Biochemist: The starting design is a 71-residue minibinder against the phosphocarrier protein HPr from Bacillota.

Target: MVEEKVIIVNDEGLHARPAARYLQEAIKYQCDITLIKDNVEYDGKSILSILSMGAFKGSEITIRCNGDDEKAALENLKDFIENELH

Starting design: PDEIEDFVRIAIELIENNPSLEHQYEELFRYAVRNAPRLSPEIERRVREFARKRGLDFDEEARRERAELAQ

Modelled complex:
Amino acid sequence: MVEEKVIIVNDEGLHARPAARYLQEAIKYQCDITLIKDNVEYDGKSILSILSMGAFKGSEITIRCNGDDEKAALENLKDFIENELH
Amino acid sequence: PDEIEDFVRIAIELIENNPSLEHQYEELFRYAVRNAPRLSPEIERRVREFARKRGLDFDEEARRERAELAQ
Repeated sequence: MVEEKVIIVNDEGLHARPAARYLQEAIKYQCDITLIKDNVEYDGKSILSILSMGAFKGSEITIRCNGDDEKAALENLKDFIENELH
Repeated sequence: PDEIEDFVRIAIELIENNPSLEHQYEELFRYAVRNAPRLSPEIERRVREFARKRGLDFDEEARRERAELAQ
């Protein structure tokens, strides 16, 4: 299990279109992915979980990955959220 | 024209194009029915077709949602 903190940087946050783009990346990995915001855990591969999380610009979230490809997933998703979520 | 309508439109597309997300269709359907007043007629029709293809009944779910709110 690995985890790392990221800050949402895009102006619209992790809503609608950005959430869809994130999910398309997340489903590529076999490991379990959990997003944590304000000490609440969200299923990182669930459409409704991501919507209900309410992550906006400046939100700090923790990405937790657990499985065979956990390190690759964490590295790619952190990079995606920090650089590709526009 | 609000974020809920866009999310429903995009979520349907995600499930239709990604088999690994198919198992989430029922939760998405319930969310869409709960938010139906916020959806344009075009997107509501899209939700009804999405549901019909999967054996779900939009009007029955809307009645169930209404009954839950009354409790």

How does it sit on HPr?

Structural biologist: All the structures and binding effects here are predicted, not measured. On the binder's first helix, F7, I10, A11, L14 and I15 cover a largely hydrophobic patch that includes target A20, L23, I47 and L51. In the following loop, binder N18 and L21 meet target I27, while binder Q24 hydrogen-bonds to the backbone of target K45 and I47. From the second helix, binder E27 and Y31 rest against target L48.

Biochemist: What does Y31I do in the binder's second helix?

Structural biologist: It is predicted to be harmful. Isoleucine reaches target L48 and L51 just as tyrosine does, and a salt bridge even appears between binder D6 and target R17. Perhaps the smaller, branched side chain covers those leucines less well than a ring. The starting sequence remains the working design.

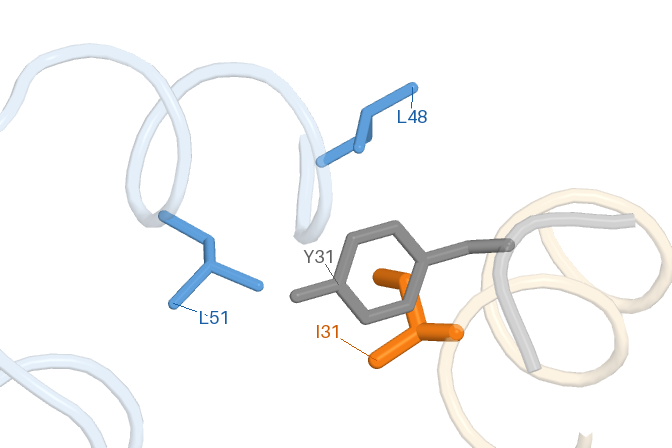
Y31I is shown with the old side chain in gray, the new one in orange, and target L48 and L51 in blue. Each close-up shows one of several predicted models, with close polar atoms joined by dashes; the text goes by what most predictions agree on, which may be fewer bonds.

Biochemist: And N18L, in the binder's loop?

Structural biologist: That scores level with the working design and is not kept. Leucine retains the contact with target I27 and adds target Q24, but contacts elsewhere come and go, with no apparent net benefit.

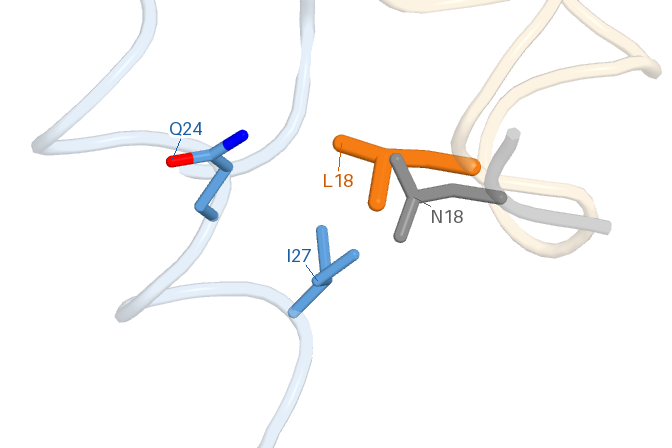
N18L is shown beside target Q24 and I27.

Biochemist: How does F7I fare on the first helix?

Structural biologist: It is expected to enhance affinity, and it enters the working design. Phenylalanine lies against target I47 and L51, whereas isoleucine meets L51 and S52, and the binder shifts. Binder I10 trades target R17 for L51, binder L21 reaches target L23, and binder N18 leaves target I27 and hydrogen-bonds to target Q24. The smaller side chain may let the whole helix settle more comfortably.

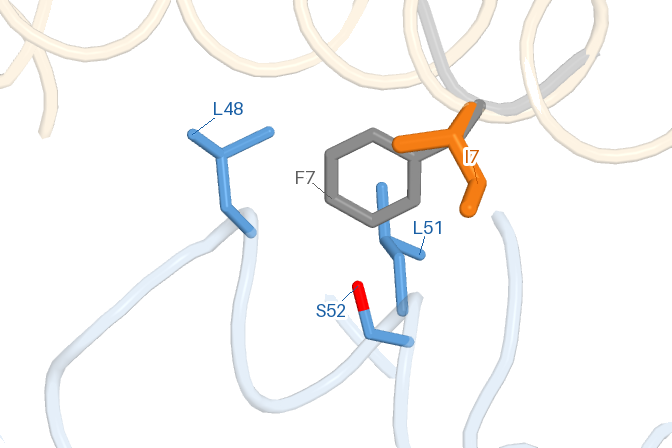
F7I is shown near target L48, L51 and S52, with the old binder laid onto the new pose.

Biochemist: Further along that helix, what about L14F?

Structural biologist: The substitution is computed to be unfavorable, so leucine stays. It sits against target A20 and L51; phenylalanine keeps A20 but exchanges L51 for L23 and I47. Binder L21 and Q24 lose their packing against target I47, suggesting that the ring crowds its neighbors.

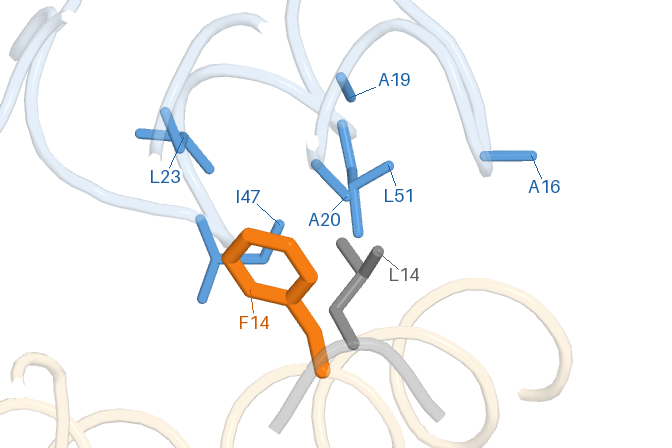
L14F is shown among target A16, A19, A20, L23, I47 and L51.

Biochemist: What happens with L21M in the loop?

Structural biologist: It scores below the working design. Methionine still touches target I47 but meets I27 in place of L23. Branched leucine may fit this hydrophobic spot better than a longer, more flexible chain.

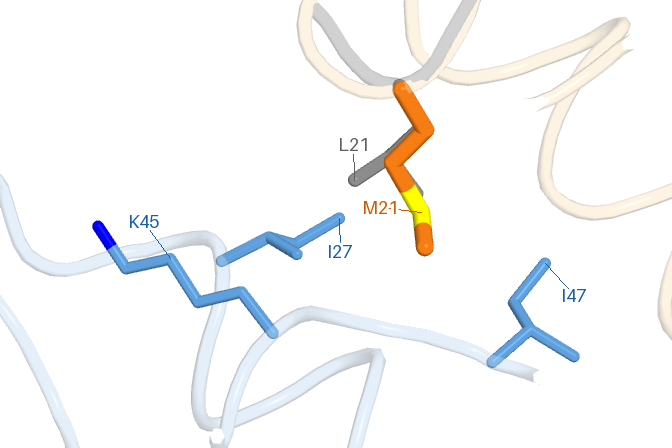
L21M is shown near target I27, K45 and I47, with the old binder laid onto the new pose.

Biochemist: And L28W on the second helix?

Structural biologist: That is expected to reduce affinity sharply. Leucine only grazes target L48, and tryptophan finds no lasting partner on HPr. The binder shifts, and its L21 loses target L23. The bulky ring may disturb how the binder's own helices fit together.

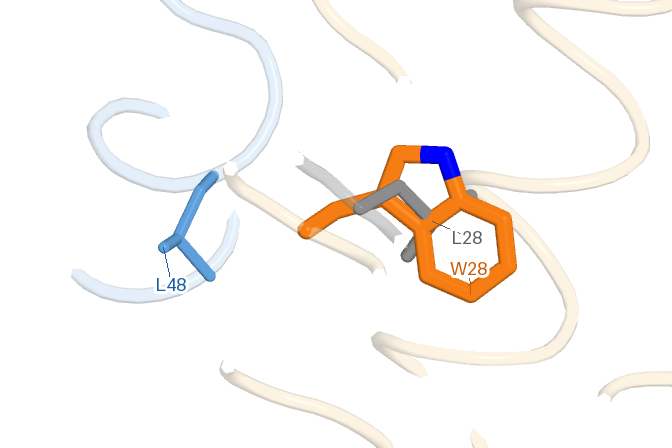
L28W is shown with target L48.

Biochemist: What does E3R do near the binder's amino terminus?

Structural biologist: It is predicted to be helpful and joins F7I in the working design. Glutamate brushes target S52, while arginine makes no stable contact, so direct contacts don't explain the gain. Both proteins carry a net negative charge, and reversing a charge here might ease their repulsion.

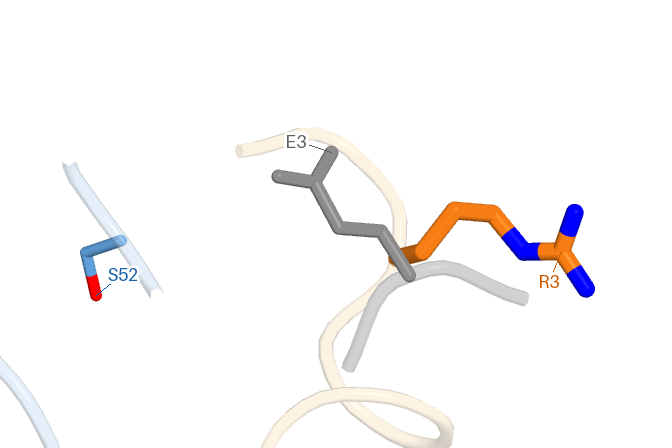
E3R is shown with target S52.

Biochemist: How about P37G in the second helix?

Structural biologist: It is predicted to be harmless, but is not carried forward. Neither residue engages HPr. A hydrogen bond appears between binder E27 and target S46 without any evident advantage.

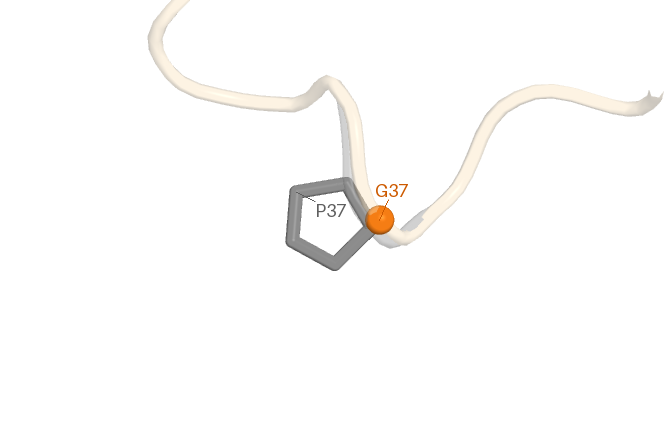
P37G is shown with no target residue close enough to draw.

Biochemist: What comes of Q24N in the binder's loop?

Structural biologist: This trial is computed to be strongly unfavorable. Glutamine hydrogen-bonds to the backbone of target K45 and I47 and nestles against S46 and I47. Asparagine keeps only the interactions with I47. It has the same amide on a chain one carbon shorter, so reach seems to matter.

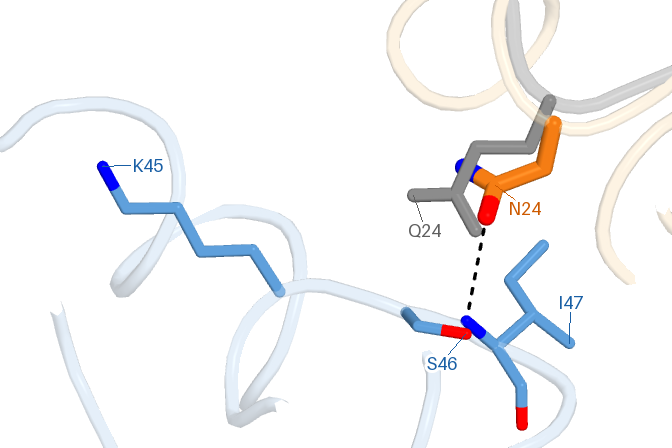
Binder Q24N is shown beside target K45, S46 and I47.

Biochemist: Back on the first helix, what about I10H?

Structural biologist: Affinity is expected to stay about the same, and isoleucine is retained. It contacts target H15 and L51, whereas histidine only skims L51. Binder L14 picks up target I47, which may compensate.

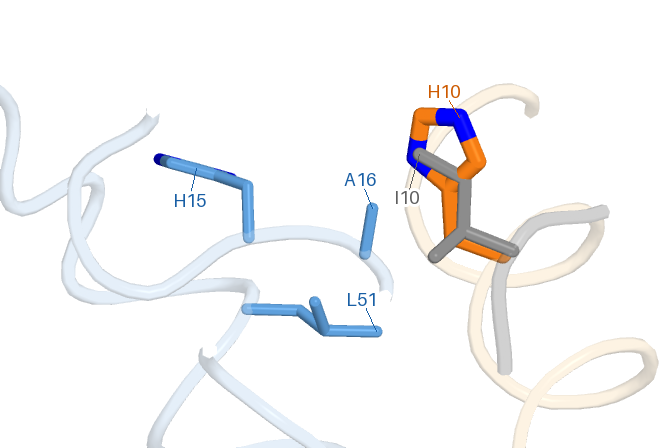
I10H is shown with target H15, A16 and L51.

Biochemist: And Y31H on the second helix?

Structural biologist: The substitution is computed to be neutral and is not adopted. Both rings lie against target L48. Given the isoleucine result, a flat ring may suit this position, although that trial comes before the pose shifts with F7I.

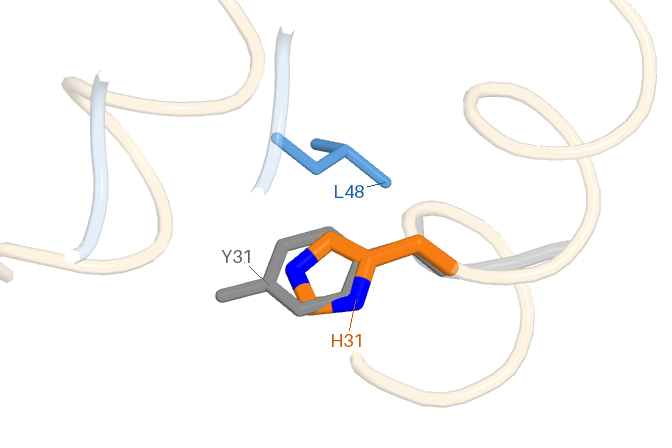
Y31H is shown beside target L48.

Biochemist: What does E44R do in the third helix?

Structural biologist: It scores about even, so glutamate stays. Neither side chain holds on to HPr, though binder E27 again bonds to target S46. This is the same charge reversal as E3R, so net charge alone seems unlikely to explain that earlier gain.

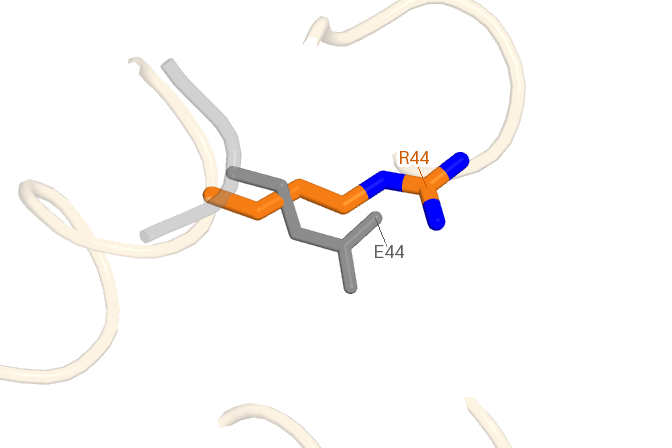
E44R is shown with no target residue near enough to draw.

Biochemist: How does Y25A fare on the second helix?

Structural biologist: Removing the ring is predicted to be harmless, which fits a position where neither residue has a lasting target contact. The working design keeps tyrosine.

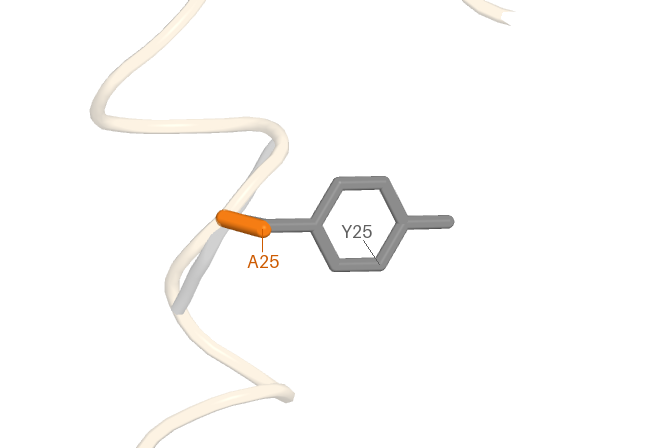
Y25A is shown without target residues, as none lies close enough.

Biochemist: And S20T in the loop?

Structural biologist: It is computed to make little difference and is left out. Serine and threonine both just brush target Q24 and I27, so the extra methyl group apparently adds little.

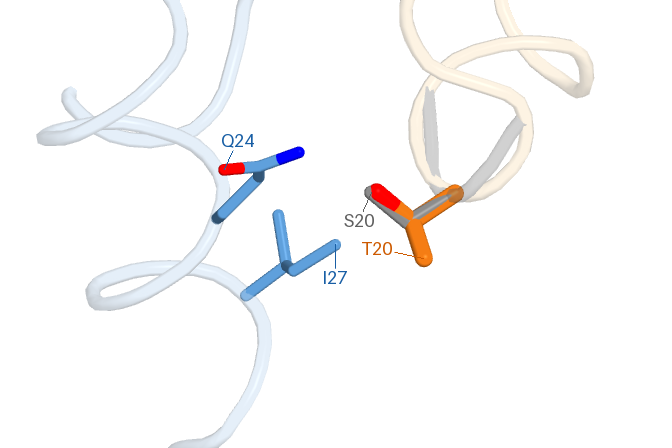
S20T is shown near target Q24 and I27.

Biochemist: What about Q24V in that same loop?

Structural biologist: It scores far below the working design. Valine still touches target I47, but its side chain cannot hydrogen-bond, and the links to the target backbone disappear. Binder I15 and L21 also lose target I47, and new contacts elsewhere evidently don't make up for it. Together with Q24N, this suggests that both glutamine's amide and its length matter.

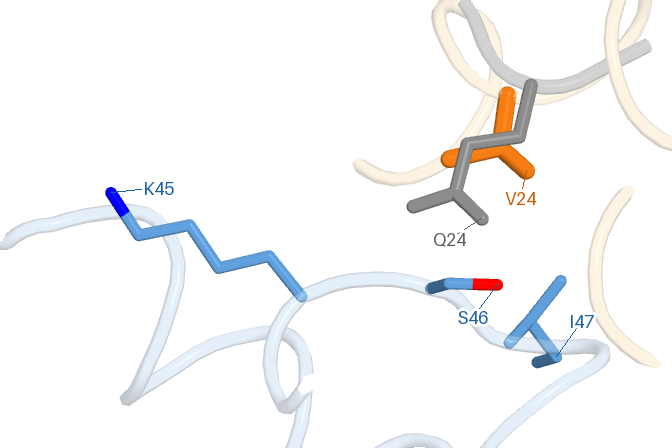
Binder Q24V is shown beside target K45, S46 and I47.

Biochemist: What happens with V47L in the binder's third helix?

Structural biologist: It is predicted to be very harmful, so valine stays. Neither residue makes a stable contact with HPr, and the interface doesn't explain the loss. The larger leucine might upset the binder's internal packing.

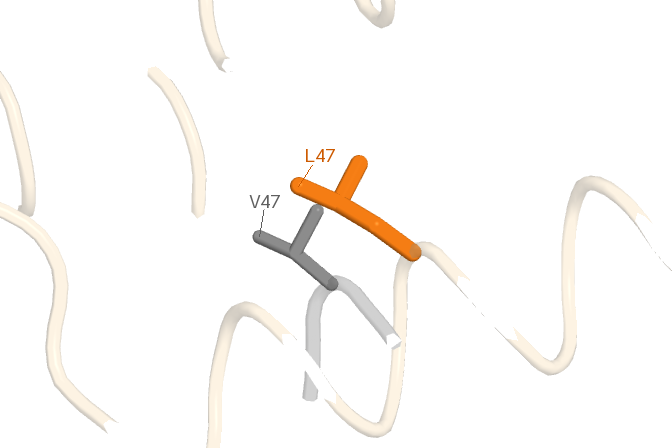
Binder V47L is shown with no target residue close enough to draw.

Biochemist: Which design is best overall?

Structural biologist: The one carrying F7I and E3R, which scores far above the start and has a confidently predicted interface.

Final design: PDRIEDIVRIAIELIENNPSLEHQYEELFRYAVRNAPRLSPEIERRVREFARKRGLDFDEEARRERAELAQ

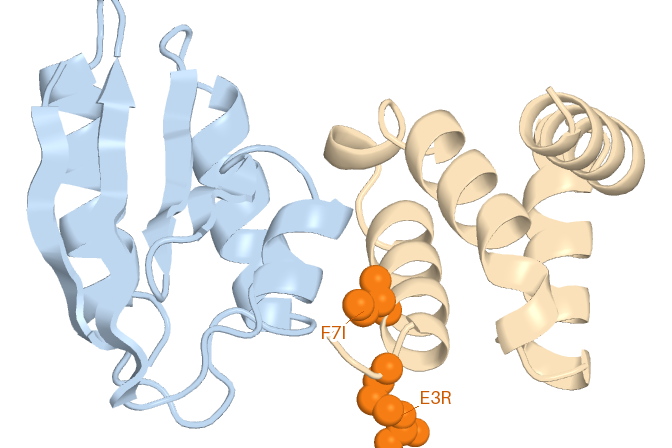
The final complex is shown with the target in pale blue, the binder in pale orange, and the E3R and F7I side chains as orange spheres.

Biochemist: So what does this target want from a binder?

Structural biologist: The predictions favor medium-sized aliphatic side chains over its hydrophobic patch: binder I7 against target L51, L14 by target A16, I15 against target I47, and L21 across target A20, L23 and I47. Beside these, they strongly favor glutamine at binder position 24, long enough to hydrogen-bond to the backbone of target K45 and I47. Binder N18 adds a hydrogen bond to target Q24, and binder E27 and Y31 cover target L48. Histidine is tolerated at binder positions 10 and 31, and arginine is preferred to glutamate at position 3.

In the binder, they disfavor phenylalanine at 7 or 14, methionine at 21, isoleucine at 31 and, especially, a shorter or nonpolar side chain at 24. They also argue strongly against added bulk at binder positions 28 and 47, even though those positions have little or no contact with HPr.